Designing a nanobody against iron-sulfur cluster assembly 1 homolog

The target is the mitochondrial iron-sulfur cluster assembly 1 homolog from Bdelloidea.

Target sequence: MSIFLRSILKHHYLLLSSSKRFLASTASTASELKLSDTCVQRLQAIIKDQSQKLRVFVEGGGCSGFQYRFTIEANNLNKEEDLIFEREGVQVIVDKDSLELLKGSTIDYQEELIKSSFRIIGNPNAEQASSMVSGSIRAVNKGRRLTNFPSRAAITLTDSAVRRIKELLNAKPDSLALRIGVRQRGCNGLSYTLDYAKEKKKMDEEVNQDGIKLLIDPKAQLTLLGTEMDFVRDKLSSEFIFNNPNIKGTCGCGESFNV

Starting nanobody, numbered sequentially along the chain: EVQLVESGGGLVQPGGSLTLSCAASGFTVRFYTMAWYRQAPGKKRELVAGIRGYNEKTYMDSVKGRFTISRDNAKNSVYLQMNSLRAEDTAVYYCARPKGGDYDSEDYHHWGQGTLVTVSS

Backbone model:
């Protein structure tokens, strides 16, 4: 009995932030930050130490507006600035300034073909007029040097990318291959897409490596010459990327929002 | 237009203290990573301290325990409190807003004009 009351009193500031274990469900439904089922399940899978929490914050970003950021922190709570949102044994930390821009949102974990990651959905503070960026493969320059290799193929694939593509194709036996396409993005030119393909289109380039088939849209073929497709994983996300030594920027469009 | 204006530089004796200020306009510092860099004569510019939007702070090793970065949202300003100053701290100090919070991509930062700090025995 008294232990429960002391816990509530100790975290009075937290009682104003969430409708779950904390107070305020009647006071600020529109200002609450919700954790989706997928978010909770993913955090339960990756957080092994109860001192670890997911920090979510808003940061002014590179291309436009603000960016949502996610990181795992241990024992880094600022009692005066941070709020804790808890559901089913996992905790999310948000500083109060970021919360002003995140109120009414849901933290989600989305698994998509190109990328699996935490996302913010339903943010009432964000402009909805801009089209949502569907998943696109981003290009990076890792600075890795390739020496003495002939470039007969349009692209090469790392072992990690091959394994991931095998997993994806095994899950979709009706599909012949994965296909890299191109979408025009208004601010920066071309974005690369990835989809399942049931058939090769007439002008597609076909890359066969280690038992998997990858098709490349004619519009993408020239821009992908000499690149390496990789699949990178960490605790918070997994993603296909292109390592392209010829690009000059690292603009990470697609996770920004305007208020 | 984004503008960063440094002030508070000057001449100080070793062991002394100085507070640098960076007044920002055109954006709200609260939500941005902000940083102090310095460049001594004949040396490359180096990161001294940074503060992220949720107040996480980072410092170069040689200044840890002597320098403190802070933010005042009401004044839209960033500060560098420098204590126990040494001759090797002599440099032009620059306030910066790193693009996307990336301290290393300096060509893409917004920069102030710099303020000179001289530590002279």
């Amino acid at each position: 009995m008294s232990i429960f009351l002391r816990s509530i009193l100790k975290h009075h500031y937290l009682l104003l932030s969430s409708s779950k274990r904390f107070l305020a469900s009647t006071a600020s439904t529109a200002s609450e930050l919700k954790l989706s089922d997928t978010c909770v399940q993913r955090l339960q899978a990756i957080i092994k130490d109860q001192s670890q929490k997911l920090r979510v914050f808003v940061e002014g970003g590179g291309c436009s507006g603000f960016q949502y950021r996610f990181t795992i922190e241990a024992n880094n709570l600022n009692k005066e600035e941070d709020l804790i949102f808890e559901r089913e044994g996992v905790q999310v930390i948000v500083d109060k300034d970021s919360l002003e821009l995140l109120k009414g949102s849901t933290i989600d974990y989305q698994e998509e073909l190109i990328k699996s990651s935490f996302r913010i959905i339903g943010n009432p503070n964000a402009e909805q007029a801009s089209s949502m960026v569907s998943g696109s493969i981003r290009a990076v320059n890792k600075g890795r040097r390739l020496t003495n290799f002939p470039s007969r193929a349009a692209i090469t694939l790392t072992d990690s990318a091959v394994r991931r593509i095998k997993e994806l194709l095994n899950a979709k036996p009706d599909s012949l291959a994965l296909r890299i396409g191109v979408r025009q993005r208004g601010c920066n030119g071309l974005s690369y897409t990835l989809d399942y393909a049931k058939e090769k289109k007439k002008m597609d380039e076909e890359v066969n490596q280690d038992g998997i088939k990858l098709l490349i849209d004619p519009k993408a073929q020239l821009t992908l010459l000499g690149t390496e497709m990789d699949f990178v994983r960490d605790k918070l996300s997994s993603e296909f990327i292109f390592n392209n030594p010829n690009i000059k920027g690292t603009c990470g469009c697609g996770e920004s929002f305007n208020v | 237009e984004v503008q960063l204006v440094e002030s508070g530089g000057g001449l100080v004796q070793p062991g002394g203290s100085l507070t640098l200020s960076c007044a920002a306009s055109g954006f709200t510092v609260r939500f941005y990573t902000m940083a102090w860099y310095r460049q001594a004569p004949g040396k490359k510019r180096e990161l001294v301290a940074g503060i992220r939007g949720y107040n996480e702070k980072t410092y170069m090793d040689s200044v840890k325990g002597r320098f403190t970065i802070s933010r005042d949202n009401a004044k839209n300003s960033v500060y560098l409190q420098m204590n126990s100053l040494r001759a090797e701290d002599t440099a032009v100090y620059y306030c910066a807003r790193p693009k996307g919070g990336d301290y290393d991509s300096e060509d893409y930062h917004h920069w102030g004009q710099g303020t000179l700090v001289t530590v002279s025995s």

All structures here are computed, so every effect on binding is a prediction rather than a measurement.

1. With the starting nanobody as the template, the first mutant changes Tyr32 to Ser, Arg52 to Tyr, Lys57 to Thr and Lys99 to Ser. It is predicted to bind more weakly. In the template, Tyr32 rests against target Gly60 and Arg52 forms a salt bridge with target Glu59. The mutant cannot be placed reliably, but tyrosine lacks arginine's charge, so losing that bridge is a plausible cost.

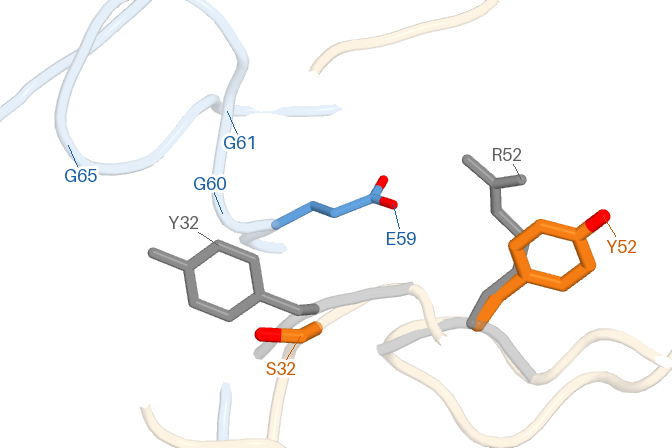
Arg52 to Tyr and Tyr32 to Ser, overlaid on the template's pose near target Glu59 and Gly60, with old side chains gray, new ones orange and target residues blue. Dashes in these pictures mark polar contacts in a single prediction; only those that persist from model to model count as bonds in the text.

2. Changing Tyr54 to Phe and Tyr108 to Leu is predicted to diminish binding. Tyr54 lies against target Arg55, Phe57 and Asp95 and hydrogen-bonds to target Glu73, whereas Tyr108 only grazes target Lys248. Phenylalanine keeps the ring but lacks the hydroxyl, which may suit these polar surroundings. With no dependable model of the complex, the cause stays open.

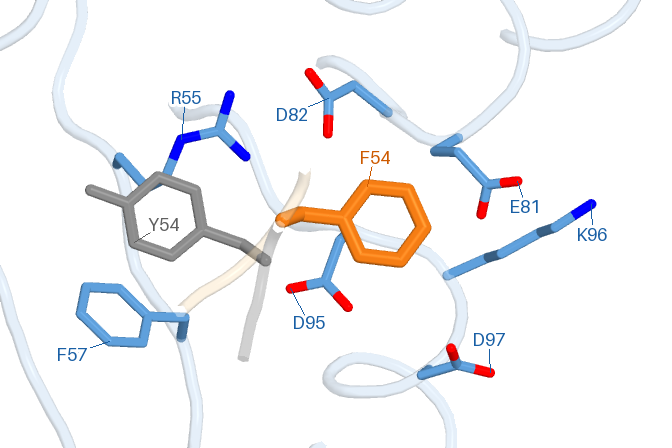
Tyr54 to Phe, overlaid on the template's pose near target Arg55, Phe57 and Asp95.

3. The mutant with Phe31 to Arg, Tyr32 to His, Gly53 to His and Tyr54 to Lys ranks worse. The template's Phe31 nestles against target Phe66, Asp97 and Leu101. Flexible, charged chains now replace both this ring and Tyr54, and Lys54 could be repelled by target Arg55. This is only inference, since the mutant's placement is uncertain.

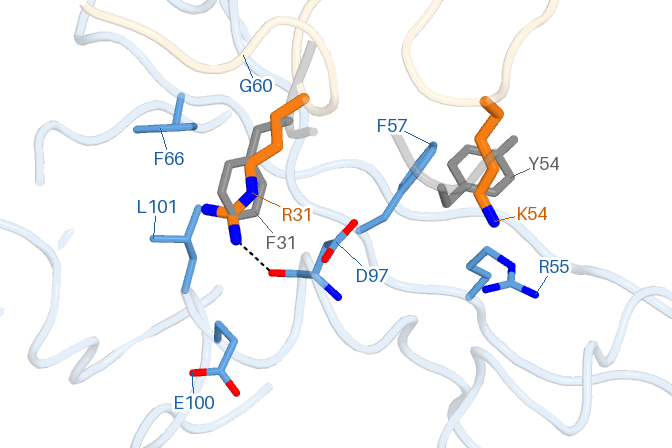
Phe31 to Arg and Tyr54 to Lys, with target Arg55, Phe57, Phe66 and Leu101.

4. Combining Val29 to Phe, Arg30 to Lys, Thr33 to Ala and Ser105 to Asp is predicted to boost binding greatly. Arg30 pairs with target Asp95 and Asp97, while Lys30 forms salt bridges with target Asp97 and Glu100. Ala33 gives up threonine's hydrogen bond to target Glu59, and binder Arg52 gains contact with target Phe57. Binder positions 29 and 105 have no steady partner before or after. No single mutation can take the credit, and all four enter the new template.

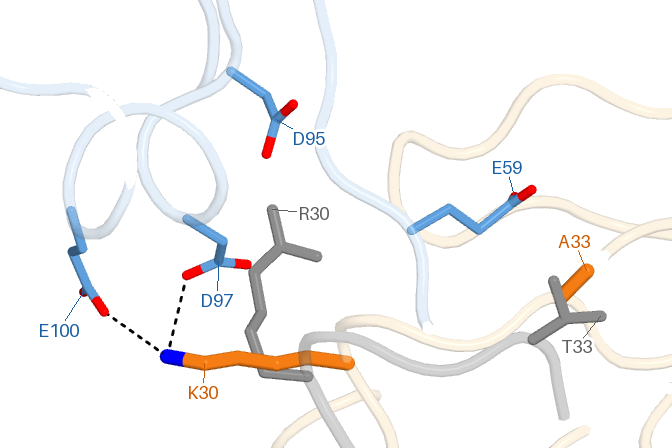
Arg30 to Lys and Thr33 to Ala, with target Glu59, Asp95, Asp97 and Glu100.

5. Next come Lys30 to Ala, Phe31 to Tyr, Glu56 to Phe and Asp102 to Asn, and the mutant ranks worse than the new template. Ala30 still touches target Asp97 but cannot form salt bridges. Tyr31 keeps phenylalanine's contacts and adds a hydrogen bond to the backbone of target Asp97. The nanobody shifts, however, and its Tyr54 loses target Arg55, Phe57 and Glu73. These losses probably outweigh the gains.

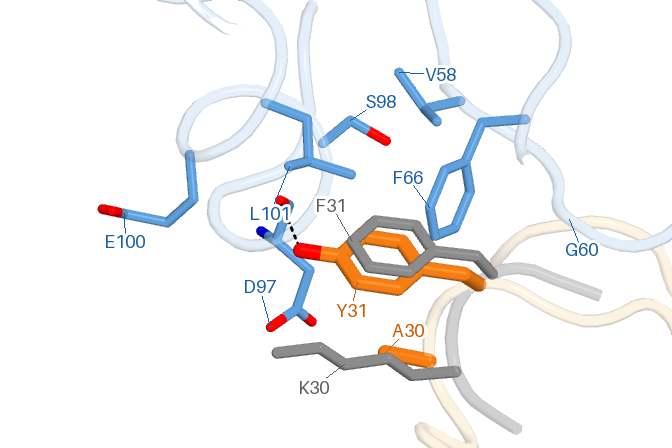
Phe31 to Tyr and Lys30 to Ala, with target Phe66, Asp97, Glu100 and Leu101.

6. Phe31 to Met with Tyr108 to Leu leaves predicted binding about the same, so the template stays. Met31 keeps the backbone hydrogen bond with target Gly60 and the contact with target Phe66, trading target Asp97 and Leu101 for Val58. A flexible hydrophobic chain can apparently stand in for the ring. Binder Tyr54 also loses its links to target Glu73 and Asp95 without an evident net cost.

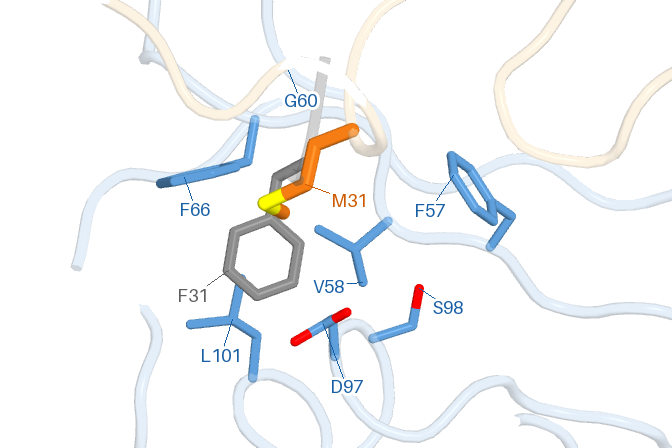
Phe31 to Met, with target Val58, Gly60, Phe66 and Leu101.

7. With Lys30 to Tyr, Lys99 to Tyr, Gly100 to Trp and Tyr108 to Gln, the nanobody is predicted to bind far more weakly. Where glycine only brushes the target, Trp100 spreads over its glycine-rich loop around Gly62 and reaches its Cys251. Yet Tyr30 forfeits the salt bridges to target Asp97 and Glu100, and binder Tyr54 again loses target Glu73 and Asp95. Lost charge pairing or crowding of the loop may explain why broader contact does not pay.

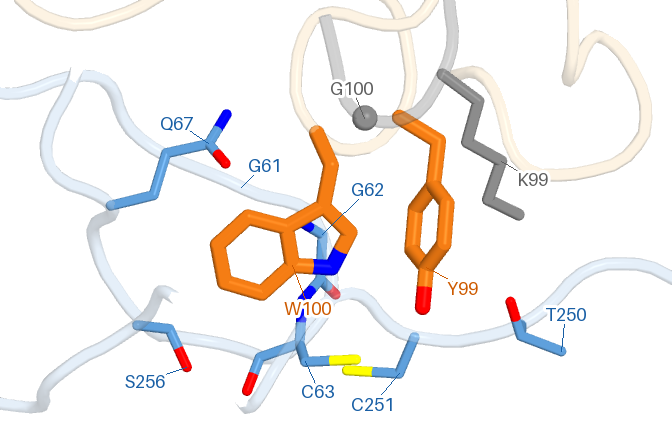
Gly100 to Trp and Lys99 to Tyr, with target Gly62, Cys63, Gln67 and Cys251.

8. Together, Phe31 to Ile, Tyr54 to Ala, Gly100 to Asp and Tyr108 to Leu are predicted to diminish binding. Ile31 no longer reaches target Asp97 or Leu101, Ala54 retains only target Arg55, and the nanobody shifts. Asp100 adds hydrogen bonds to target Gly62 and Gln67, but these seem unable to offset the packing lost with the rings.

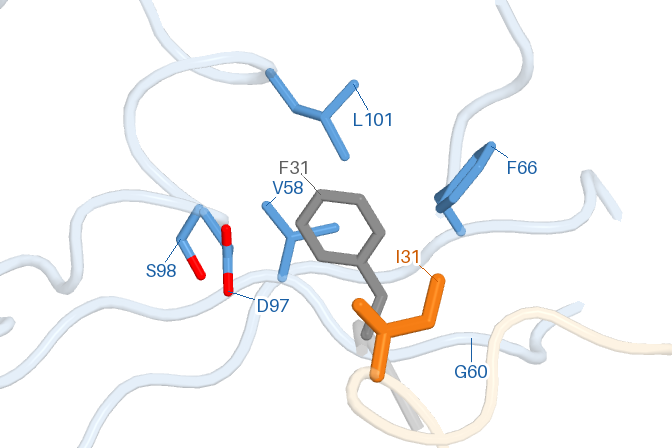
Phe31 to Ile, with target Gly60, Phe66, Asp97 and Leu101.

9. A mutant carrying Phe31 to Asn, Tyr54 to Lys, Glu56 to Asn and Tyr108 to Leu ranks worse. Small, polar Asn31 holds target Gly60 and Phe66 but loses Asp97 and Leu101. Lys54 leaves tyrosine's site for target Glu81. Although Asn56 picks up target Phe57 and hydrogen-bonds to target Glu73, that appears too little to replace the aromatic side chains.

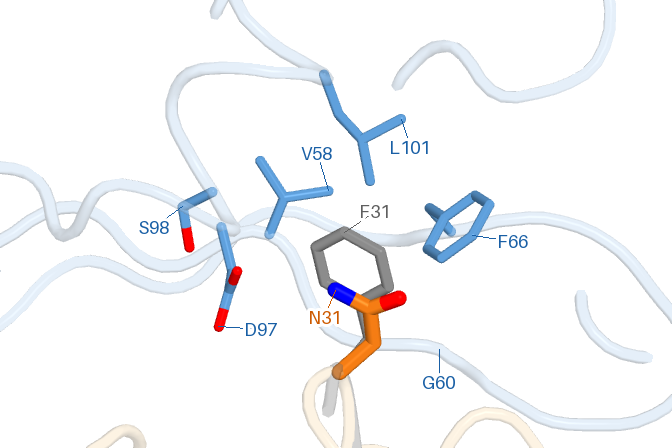
Phe31 to Asn, with target Gly60, Phe66, Asp97 and Leu101.

10. Glu56 to Gly and Gly100 to Asn give a mutant predicted to bind more tightly, and it becomes the template. Gly56 sacrifices a hydrogen bond to target Asn76 but removes a negative charge beside target Glu73, against which binder Tyr54 now settles. Asn100 hydrogen-bonds to the backbone of target Gly62, while its own backbone bonds to target Gln67 and Arg69. Relieved repulsion, the new bonds or both could be responsible.

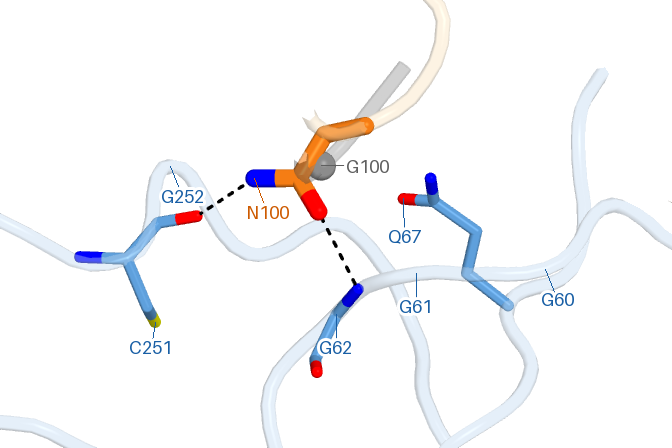
Gly100 to Asn, with target Gly61, Gly62 and Gln67.

11. After Tyr32 to Ser, Lys99 to Ala, Asp104 to Asn and Tyr108 to His, predicted binding is essentially unchanged, and the template is kept. Ser32 loses tyrosine's contact with target Gly60, and the other mutated positions touch little or nothing. Binder Asn100 also loses its bonds to target Gly62 and Gln67, suggesting that neither these nor the ring at 32 are essential.

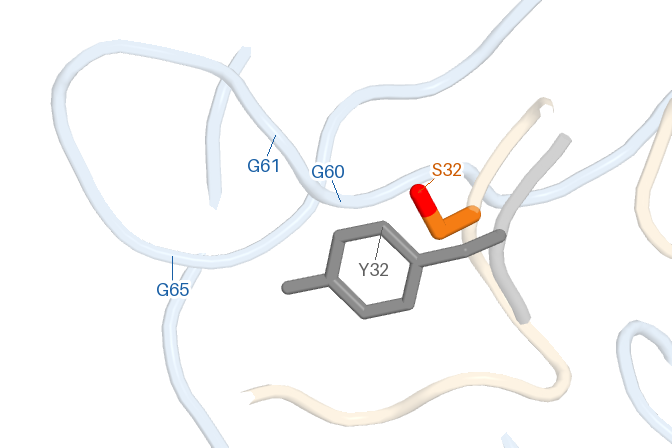
Tyr32 to Ser, with target Gly60, Gly61 and Gly65.

12. Pairing Phe31 to Arg with Tyr54 to Asn is predicted to diminish binding sharply. Arg31 keeps target Gly60, Phe66 and Leu101 and bonds to the backbone of target Asp97, but loses target Val58, which Phe31 touches in this template. Asn54 keeps target Phe57 and the hydrogen bond to Glu73 but loses Arg55 and Asp95. Since hydrogen bonding survives, the likelier costs are reduced packing and a charge on a hydrophobic patch.

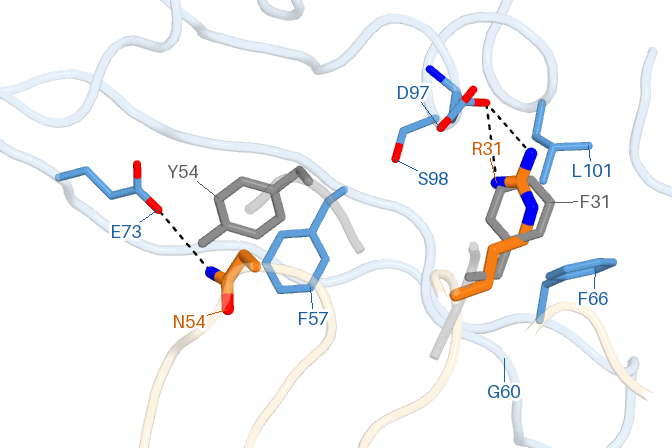
Phe31 to Arg and Tyr54 to Asn, with target Phe57, Phe66, Glu73 and Asp97.

13. This mutant changes Tyr32 to Trp, Tyr54 to Glu, Asn55 to Leu and Gly101 to Tyr, and it ranks far worse. No trustworthy bound arrangement emerges. Judging from the template, Glu54 would put a negative charge near target Glu73 and Asp95, while Tyr101 would add bulk where glycine skims target Glu59 and Arg69. Either could contribute.

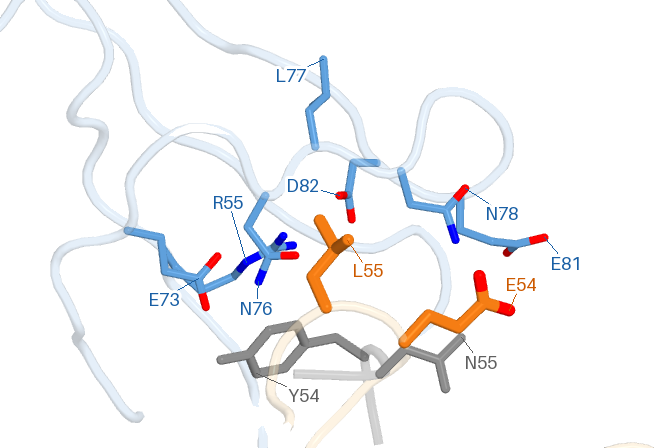
Tyr54 to Glu and Asn55 to Leu, overlaid on the template's pose near target Arg55, Glu73 and Asn76.

14. Tyr32 to Glu, Tyr54 to Thr, Asn100 to Thr and Gly101 to Asn yield a nanobody predicted to bind much more weakly. Its contacts cannot be assigned with confidence. Threonine keeps a hydroxyl at 54 but is probably too short to span target Arg55, Phe57, Glu73 and Asp95 as tyrosine does. The other mutations may add to the loss.

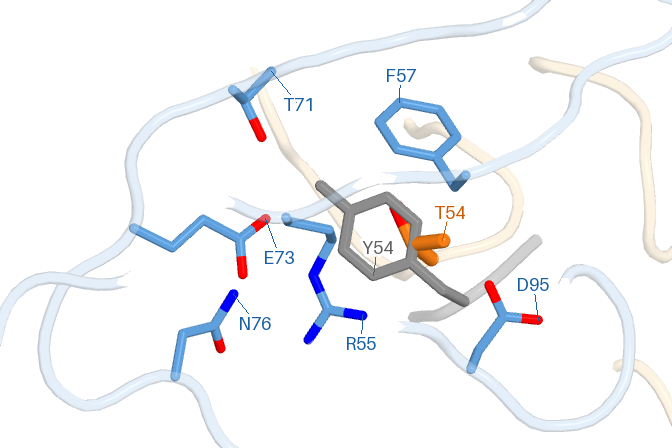
Tyr54 to Thr, with target Arg55, Phe57, Glu73 and Asp95.

15. The combination of Tyr32 to Ala, Asn55 to Gly, Asn100 to Phe and Asp107 to Glu ranks about level with the template and is not carried forward. Ala32 loses target Gly60. Phe100 keeps its backbone bond to target Arg69 and exchanges asparagine's other bonds for contact with target Cys251, while the longer Glu107 forms a salt bridge with target Lys248. Gains and losses may simply cancel.

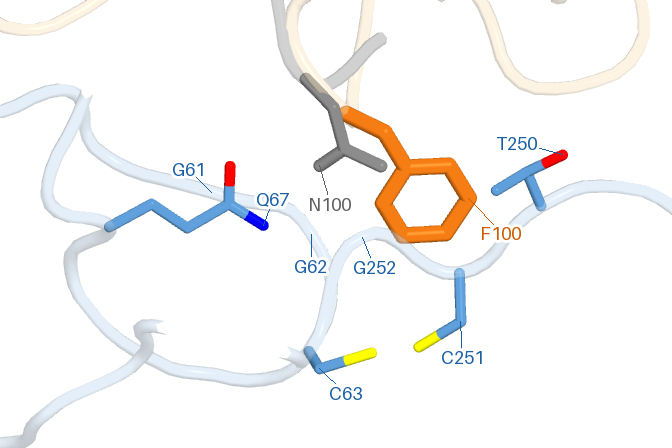
Asn100 to Phe, with target Gly62, Gln67 and Cys251.

16. Introducing Phe31 to Met, Tyr32 to Asp, Tyr54 to His and Asn100 to Tyr is predicted to diminish binding. Met31 loses target Leu101, and His54 gains a hydrogen bond to target Arg55 but loses all contact with target Glu73. Asp32 bonds to the backbone of target Gly60, and Tyr100 lies against target Gly62, Cys251 and Cys253. The interface remains extensive, so the contacts do not clearly explain the result.

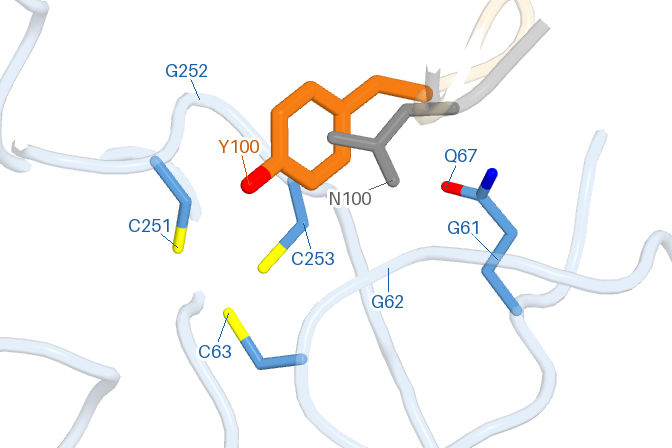
Asn100 to Tyr, with target Gly62, Gln67, Cys251 and Cys253.

17. With Lys30 to Arg, Arg52 to Glu, Tyr54 to Lys and Gly56 to Asp, the mutant ranks far worse. It has no reliable placement, but the template suggests charge conflicts. Glu52 would face target Glu59, arginine's salt-bridge partner, Lys54 would sit near target Arg55, and Asp56 would return an acid to the vicinity of target Glu73.

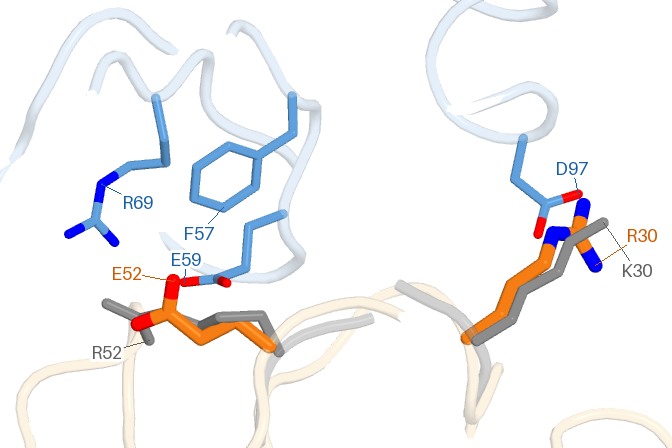
Lys30 to Arg and Arg52 to Glu, overlaid on the template's pose near target Glu59, Arg69 and Asp97.

The best design is mutant 10, which carries Val29 to Phe, Arg30 to Lys, Thr33 to Ala, Glu56 to Gly, Gly100 to Asn and Ser105 to Asp. It ranks far better than the starting nanobody, and its interface is predicted with moderate confidence.

Final sequence: EVQLVESGGGLVQPGGSLTLSCAASGFTFKFYAMAWYRQAPGKKRELVAGIRGYNGKTYMDSVKGRFTISRDNAKNSVYLQMNSLRAEDTAVYYCARPKNGDYDDEDYHHWGQGTLVTVSS

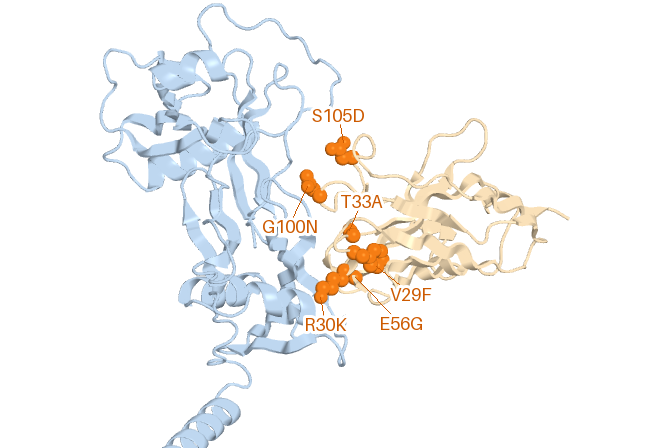
The final complex, with the target pale blue, the binder pale orange and side chains that differ from the start as orange spheres.

In the models, binder positions 30, 31, 52, 54 and 100 carry the interface, though their individual roles are inferred from combined mutations. The predictions favor a hydrophobic side chain at 31, phenylalanine or possibly methionine, against target Val58 and Phe66, with its backbone bonded to target Gly60. At 54 they favor tyrosine, spanning target Arg55, Phe57, Glu73 and Asp95: every mutant that replaces it ranks worse. They also favor positive charges opposite the target's acids, with Lys30 at target Asp97 and Arg52 at target Glu59.

Asparagine at 100 alongside glycine at 56 is favored too, although phenylalanine at 100 appears tolerable and keeps the backbone bond to target Arg69. Position 32 seems free to shrink to serine or alanine. The predictions argue against small or charged residues at 31 and 54, against removing the positive charges at 30 and 52, against acids near target Glu73, and against adding contacts elsewhere at the expense of these anchors.